Target, an ATP-binding protein from Bacteroidales: LLYVKAFIERMIELARHQNPCDTICFHTEISPADLILYADENLIAQVVINLLKNAIQAIGSQPDGRIELRAYCNDMEEIWIEIKNNGPEIPSEIAEHIFIPFFTTKENGSGIGLSISRQIMRLSGGSLTLLREKETTFILKFK

Starting minibinder, 63 residues: QNDMRLLSLDEIQEFVEELEKIMREYIRKNGGKSSPEEDERFFERTWDRLKRIFVRRARRRRQ

Backbone model:
């Protein structure tokens, strides 16, 4: 019940309104262009907005800040939405803890948003994962 | 059984804000010494309690 391209475009506009990000370039790649996702729009919007906020905050005032959103159907017929940013890498020693409810609010976090996002994805029958490479990528996986 | 689907975007945002408030108070009281397992259980119980409140209100609003 979601037309993914239009949904992602609305999420970017909303996130830009809510968070200062004048120097950040947003890129999208939706394949196929008419990709459809069966999910609750309001619940998934909360996840995507939180992840975009985290990405904007991670980039801060960094020159050449960039956020990439990709959505596609993989070889297993799962729909994935990837949100990648070129802000500072998440240190490996905290990456396995980043979804724990208190970790991000205790010292260096902005709240429990990642824990909430993971719970929403679980309730939707999917998952939220972190891919640690050169650039931070959060992946919403839908069955 | 995903009754959260009954909530509007505004209601989901209110749910998230209330959950954050409760979780911050929990962290403050425990001084950051609770185990990950205890934190997860508290999160899950709080989630369920708030969900019941918000879903019940959303059902009343609809009729």
């Amino acid at each position: 019940l979601l037309y993914v391209k239009a949904f992602i475009e609305r999420m970017i506009e909303l996130a830009r309104h809510q968070n200062p990000c004048d120097t950040i370039c947003f890129h999208t790649e939706i394949s196929p262009a008419d990709l459809i996702l069966y999910a609750d729009e309001n619940l998934i919007a909360q996840v995507v907005i939180n992840l975009l906020k985290n990405a904007i905050q991670a980039i801060g005032s960094q020159p050449d800040g960039r956020i990439e959103l990709r959505a596609y159907c993989n070889d297993m017929e799962e729909i994935w939405i990837e949100i990648k940013n070129n802000g500072p890498e998440i240190p490996s020693e905290i990456a396995e803890h980043i979804f724990i409810p208190f970790f991000t609010t205790k010292e260096n976090g902005s709240g429990i948003g990642l824990s909430i996002s993971r719970q929403i994805m679980r309730l939707s029958g999917g998952s939220l994962t972190l891919l640690r490479e050169k650039e931070t990528t959060f992946i919403l996986k839908f069955k | 059984q995903n009754d959260m689907r009954l909530l509007s975007l505004d209601e989901i945002q209110e749910f998230v804000e209330e959950l954050e408030k409760i979780m911050r108070e929990y962290i403050r009281k425990n001084g950051g010494k609770s185990s990950p397992e205890e934190d997860e259980r508290f999160f899950e119980r709080t989630w369920d309690r708030l969900k019941r409140i918000f879903v019940r209100r959303a059902r009343r609003r609809r009729q």

The site combines a helical surface of the target (Asn42, Leu43, Gln46, Ile116, Gln119, Leu123) with loops carrying Pro101, Phe102 and Ile112, plus charged residues such as Asp40 and Arg118. The binder meets it with an N-terminal loop and two helices. All structures and binding changes below are computational predictions, unchecked by experiment.

The first variant changes the binder's arginine 24 to lysine and glycine 32 to aspartate, and performs on par with the start in silico. In the first helix, position 24 trades a faint contact with target Ser110 and Gly111 for one with Gly109, while loop position 32 stops grazing target Lys106. Neither had much contact to lose, and the starting design stays.

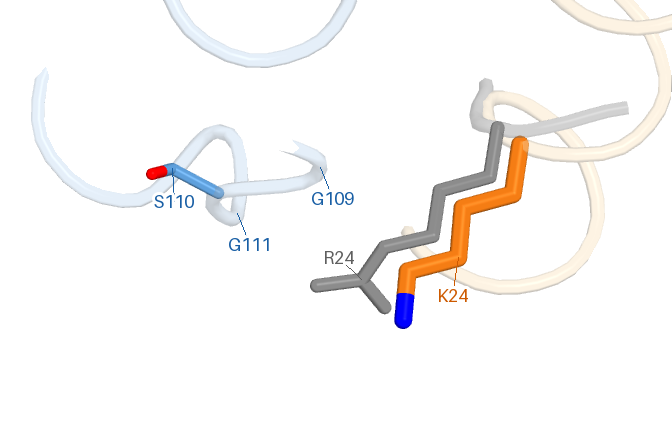
Arginine 24 to lysine near target Gly109, Ser110 and Gly111, with the old side chain gray, the new one orange and target residues blue. Each close-up shows one of several predicted models, with close polar atoms joined by dashes; only those that persist from model to model count as bonds in the text.

Changing arginine 5 to glutamate and serine 8 to threonine is computed to be favorable. Glu5 lies against target Asp40 as the arginine did, now bringing like charges together, and position 8 only brushes target Asn42 either way. The contacts do not explain the gain, but both loop mutations carry forward.

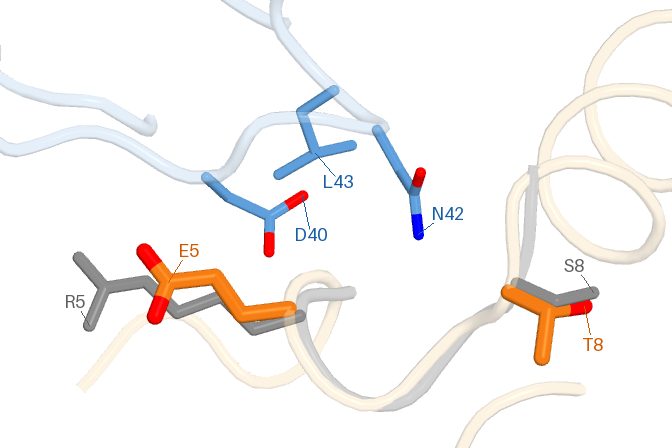
Arginine 5 to glutamate and serine 8 to threonine, with target Asp40, Asn42 and Leu43.

With leucine 9 to phenylalanine and aspartate 39 to alanine, the next variant outperforms the best design so far in silico. In the first helix, Phe9 keeps leucine's contact with target Asn42 and also reaches Ala45. In the second, Ala39 gives up target Phe102 and just skims Pro101, while binder Glu40 gains contact with target Ile100. The ring's broader coverage may help, though either mutation could be responsible. Both are kept.

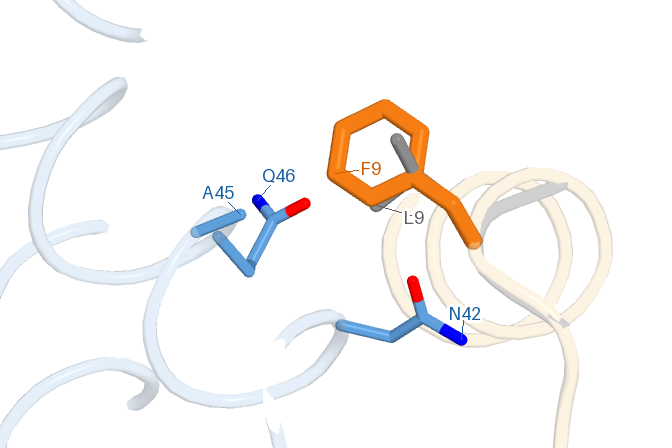
Leucine 9 to phenylalanine, with target Asn42, Ala45 and Gln46.

Leucine 19 to tyrosine plus glutamate 40 to aspartate underperforms in silico and is dropped. Leu19 touches target Ile112 and Ile116, whereas tyrosine keeps only Ile116. Aspartate, one carbon shorter than glutamate, loses both target Ile100 and the salt bridge to Arg118. Poorer hydrophobic fit and shorter reach are both plausible causes.

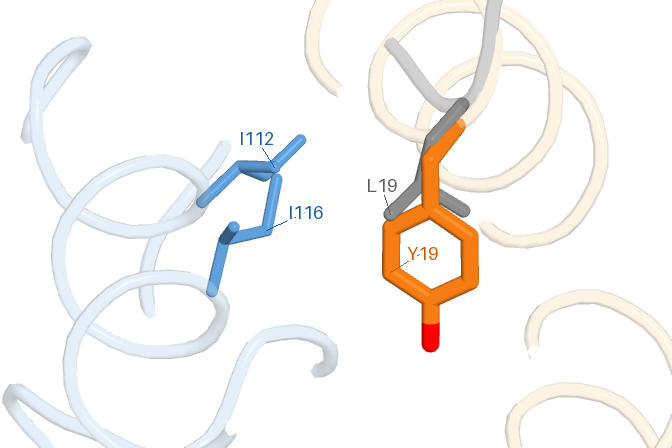
Leucine 19 to tyrosine, with target Ile112 and Ile116.

Mutating leucine 7 to isoleucine and alanine 39 to serine is computed to be unfavorable. Position 7 loses its backbone hydrogen bond to target Asn42. Ser39 picks up target Phe102, but binder Glu40 comes off target Ile100, reversing the earlier exchange. Either loss might matter, and neither mutation is kept.

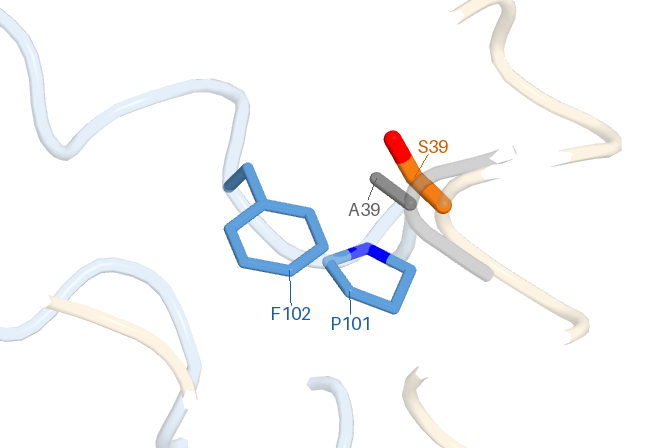
Alanine 39 to serine, with target Pro101 and Phe102.

Glutamine 1 to methionine with alanine 39 to glycine is computed to be neutral. Position 1 loses a marginal contact with target Leu123, and position 39 grazes target Phe102 instead of Pro101. Binder Tyr26 and Glu40 gain contacts with target Phe102 and Pro101, respectively, without net benefit, so the best design so far stands.

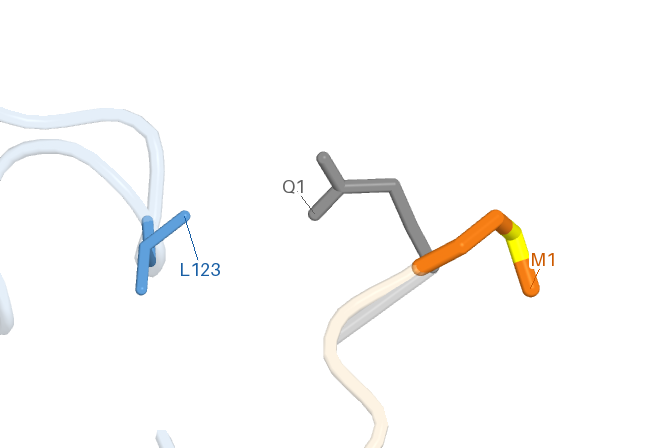
Glutamine 1 to methionine, with target Leu123.

A variant pairing arginine 24 to glutamine with phenylalanine 43 to leucine underperforms in silico. The binder's Phe43 spans target Pro101, Ser115, Ile116 and Gln119, and leucine retains only Ser115. Binder Trp47 also loses target Ile116, while position 24 moves from target Phe102 to Ile112. The smaller side chain probably underfills the space between the target's loop and helix. The pair is discarded.

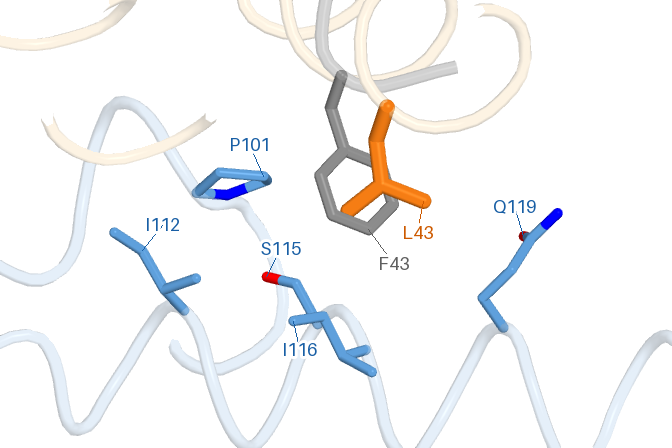
Phenylalanine 43 to leucine, with target Pro101, Ser115, Ile116 and Gln119.

Isoleucine 12 to phenylalanine together with valine 16 to tyrosine is computed to be unfavorable and is set aside. Phe12 reaches target Ile116 and Ile120 but leaves Asn42, and Tyr16 keeps target Ile116 but leaves Gln46. Binder Phe9 loses its packing too, suggesting that the added bulk disturbs how the first helix sits.

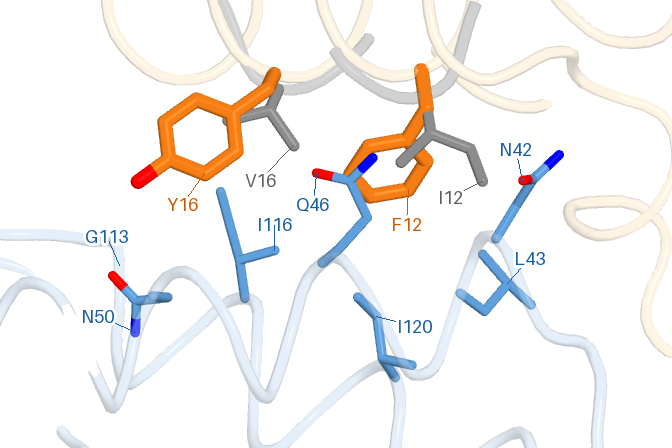
Isoleucine 12 to phenylalanine and valine 16 to tyrosine, with target Asn42, Leu43, Gln46, Ile116 and Ile120.

Changing phenylalanine 9 to histidine and tryptophan 47 to leucine underperforms by a wide margin in silico. Trp47 covers target Ile116, Gln119, Ile120 and Leu123, of which leucine keeps only Gln119. His9 leaves target Asn42 and Ala45, and the whole binder shifts. One or both of the original rings likely hold it in position, and both stay.

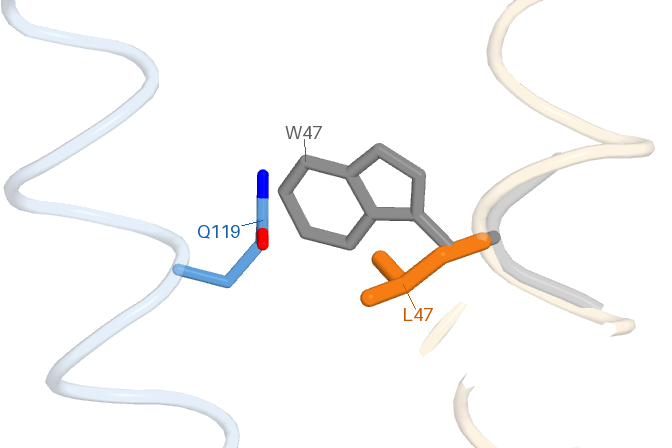
Tryptophan 47 to leucine near target Gln119, with the old binder laid onto the new pose.

Valine 16 to tryptophan combined with tryptophan 47 to glycine is computed to be strongly unfavorable and is rejected. The binder cannot be placed reliably, so there are no new contacts to read. Presumably glycine removes a broad hydrophobic surface and weakens the helix, while tryptophan may crowd the spot where valine meets target Gln46 and Ile116.

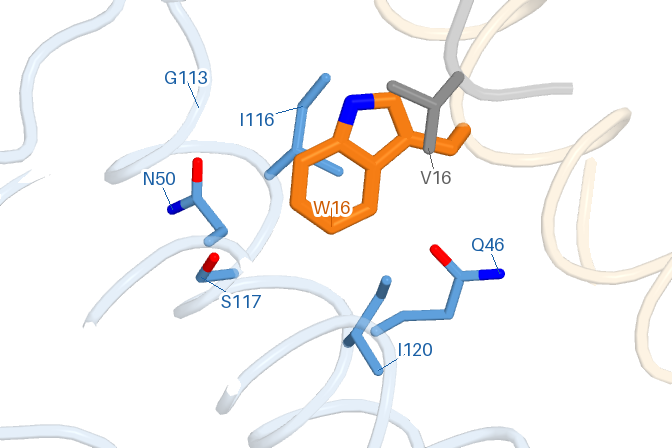
Valine 16 to tryptophan, with target Gln46, Asn50, Ile116 and Ile120.

With isoleucine 12 to leucine and glutamate 40 to aspartate, the design underperforms in silico. Leu12 still touches target Asn42, Leu43 and Gln46, and this time the aspartate keeps the salt bridge to target Arg118, though it again loses Ile100. Binder Val16 and Trp47 lose target Gln46 and Ile120, respectively. Shape seems to matter even when charge and hydrophobicity are preserved, and neither mutation is adopted.

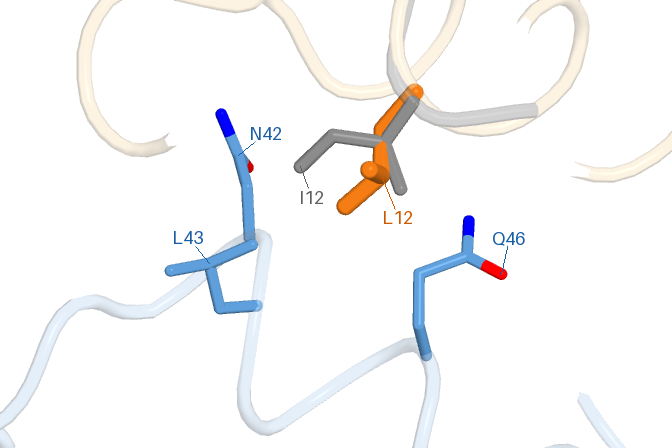
Isoleucine 12 to leucine, with target Asn42, Leu43 and Gln46.

Next, isoleucine 27 to asparagine and glutamate 44 to glutamine together outperform the best design so far in silico. Glu44 had no stable contact, whereas Gln44 hydrogen bonds to target Gln119, plausibly helped by an amide's ability to both donate and accept. Asn27 rests on target Phe102 as isoleucine did, and binder Tyr26 joins it there. The new hydrogen bond may explain the gain, but it is not tested alone. Both mutations carry forward.

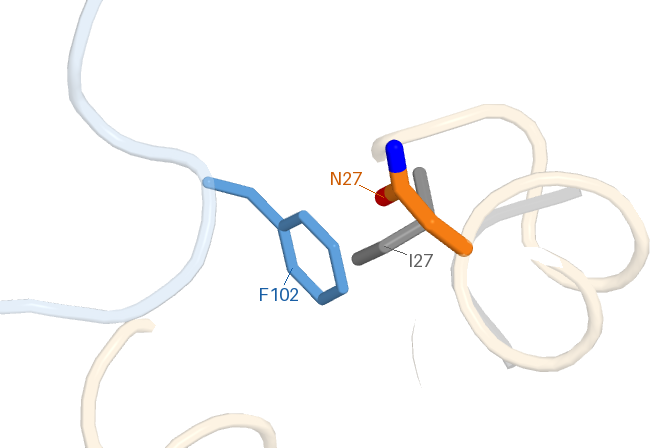
Isoleucine 27 to asparagine, with target Phe102.

Lysine 21 to arginine plus arginine 62 to leucine makes no appreciable difference in silico. Neither helical position engages the target before or after, which fits the result, and the design is left as it was.

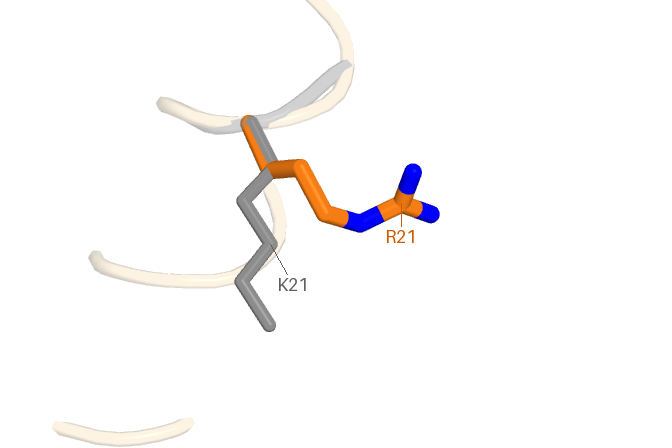
Lysine 21 to arginine, with no target residue near enough to draw.

Mutating isoleucine 12 to arginine and arginine 24 to leucine is computed to be highly unfavorable. Arg12 forms a salt bridge with target Asp40 but loses Gln46, while Leu24 settles against target Ser110. Binder Asn2 and Phe9 come off target Leu123 and Ala45, respectively. A long, charged side chain in a packed position may cost more than its salt bridge returns. Both are dropped.

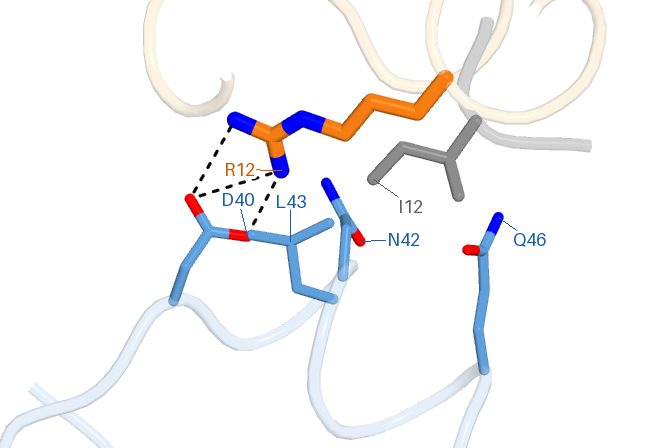
Isoleucine 12 to arginine, with target Asp40, Asn42, Leu43 and Gln46.

The variant with methionine 4 to phenylalanine and glutamine 44 to methionine underperforms in silico and is not retained. Phe4 keeps target Leu43 and adds Leu123, but binder Asn2 loses its hydrogen bond to that residue's backbone. Met44 touches target Gln119 without glutamine's hydrogen bond. The extra nonpolar contact apparently fails to replace the polar ones.

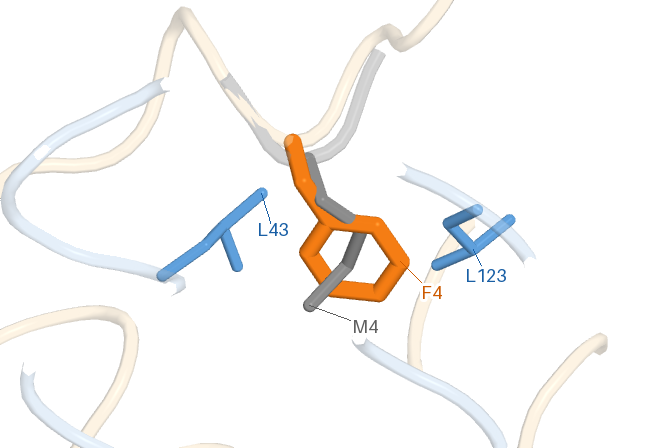
Methionine 4 to phenylalanine, with target Leu43 and Leu123.

Glutamate 5 to methionine with tyrosine 26 to tryptophan roughly matches the best design so far in silico and does not replace it. Met5 still lies on target Asp40, suggesting that a negative charge is unnecessary there. Trp26 makes only glancing contact with target Phe102, where tyrosine sat more closely.

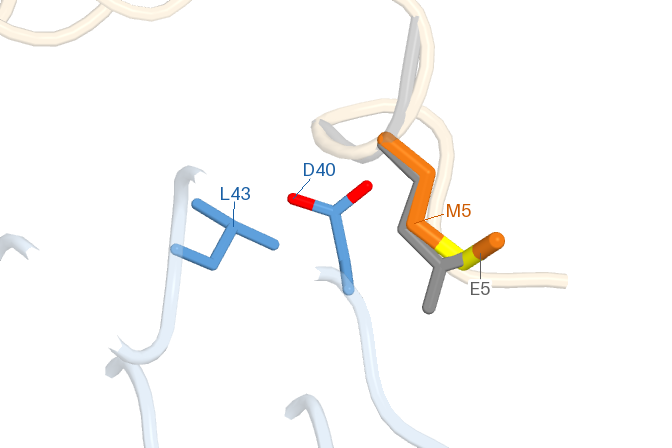
Glutamate 5 to methionine, with target Asp40 and Leu43.

Changing methionine 4 to valine and glutamate 5 to asparagine is computed to be unfavorable, so neither is taken up. Val4 still meets target Leu43, but Asn5 only skims target Asp40 and Leu43. Both side chains are shorter, so the loop may lose useful reach.

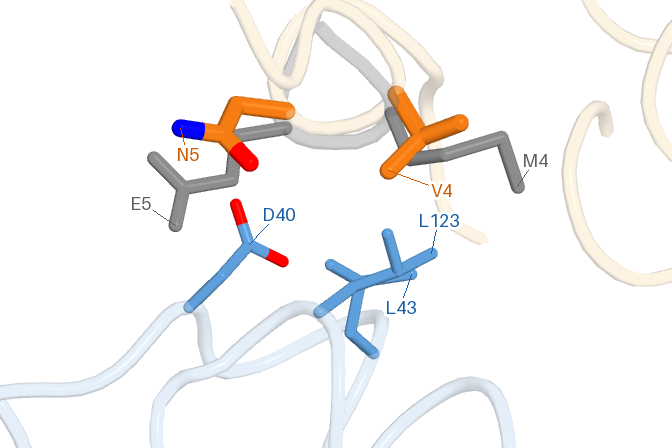
Methionine 4 to valine and glutamate 5 to asparagine, with target Asp40, Leu43 and Leu123.

Leucine 7 to tyrosine paired with glutamate 40 to arginine underperforms in silico and is discarded. Tyr7 makes a backbone hydrogen bond to target Asn42, which leucine by now only brushes. Arg40 loses the salt bridge to target Arg118 and most of the contact with Ile100 and Pro101. A positive charge near the target's arginine is a likely liability.

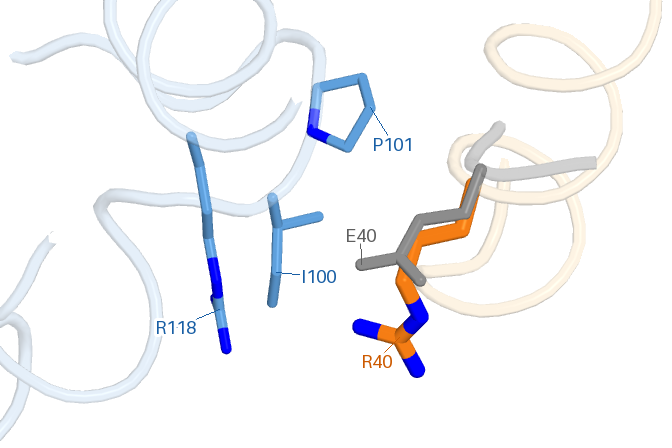
Glutamate 40 to arginine, with target Ile100, Pro101 and Arg118.

The best design overall carries Glu5, Thr8, Phe9, Asn27, Ala39 and Gln44, has a confidently predicted interface, and far outperforms the start in silico: QNDMELLTFDEIQEFVEELEKIMREYNRKNGGKSSPEEAERFFQRTWDRLKRIFVRRARRRRQ

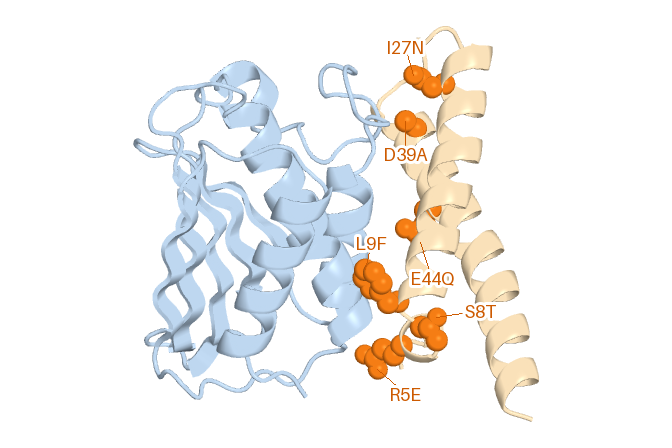
The final complex, with the target pale blue, the binder pale orange and side chains that differ from the start as orange spheres.

For this target, the predictions favor large aromatics on the binder's second helix: Phe43 between target Pro101 and Ile116, and Trp47 across target Ile116, Ile120 and Leu123. Beside them they favor Glu40, which reaches both target Arg118 and Ile100, and Gln44, which hydrogen bonds to target Gln119. On the first helix they favor Phe9 over target Asn42 and Ala45, followed by aliphatic Ile12, Val16 and Leu19, with Met23, Tyr26 and Asn27 around target Phe102. In the binder's loop, Met4 and a glutamate or methionine at position 5 fare best.

Because the mutations come in pairs, each positional preference is an inference. With that caution, the predictions argue against shrinking the binder's aromatics at 9, 43 and 47, putting rings at 12, 16 or 19, placing arginine at 12, and shortening or reversing the charge of Glu40.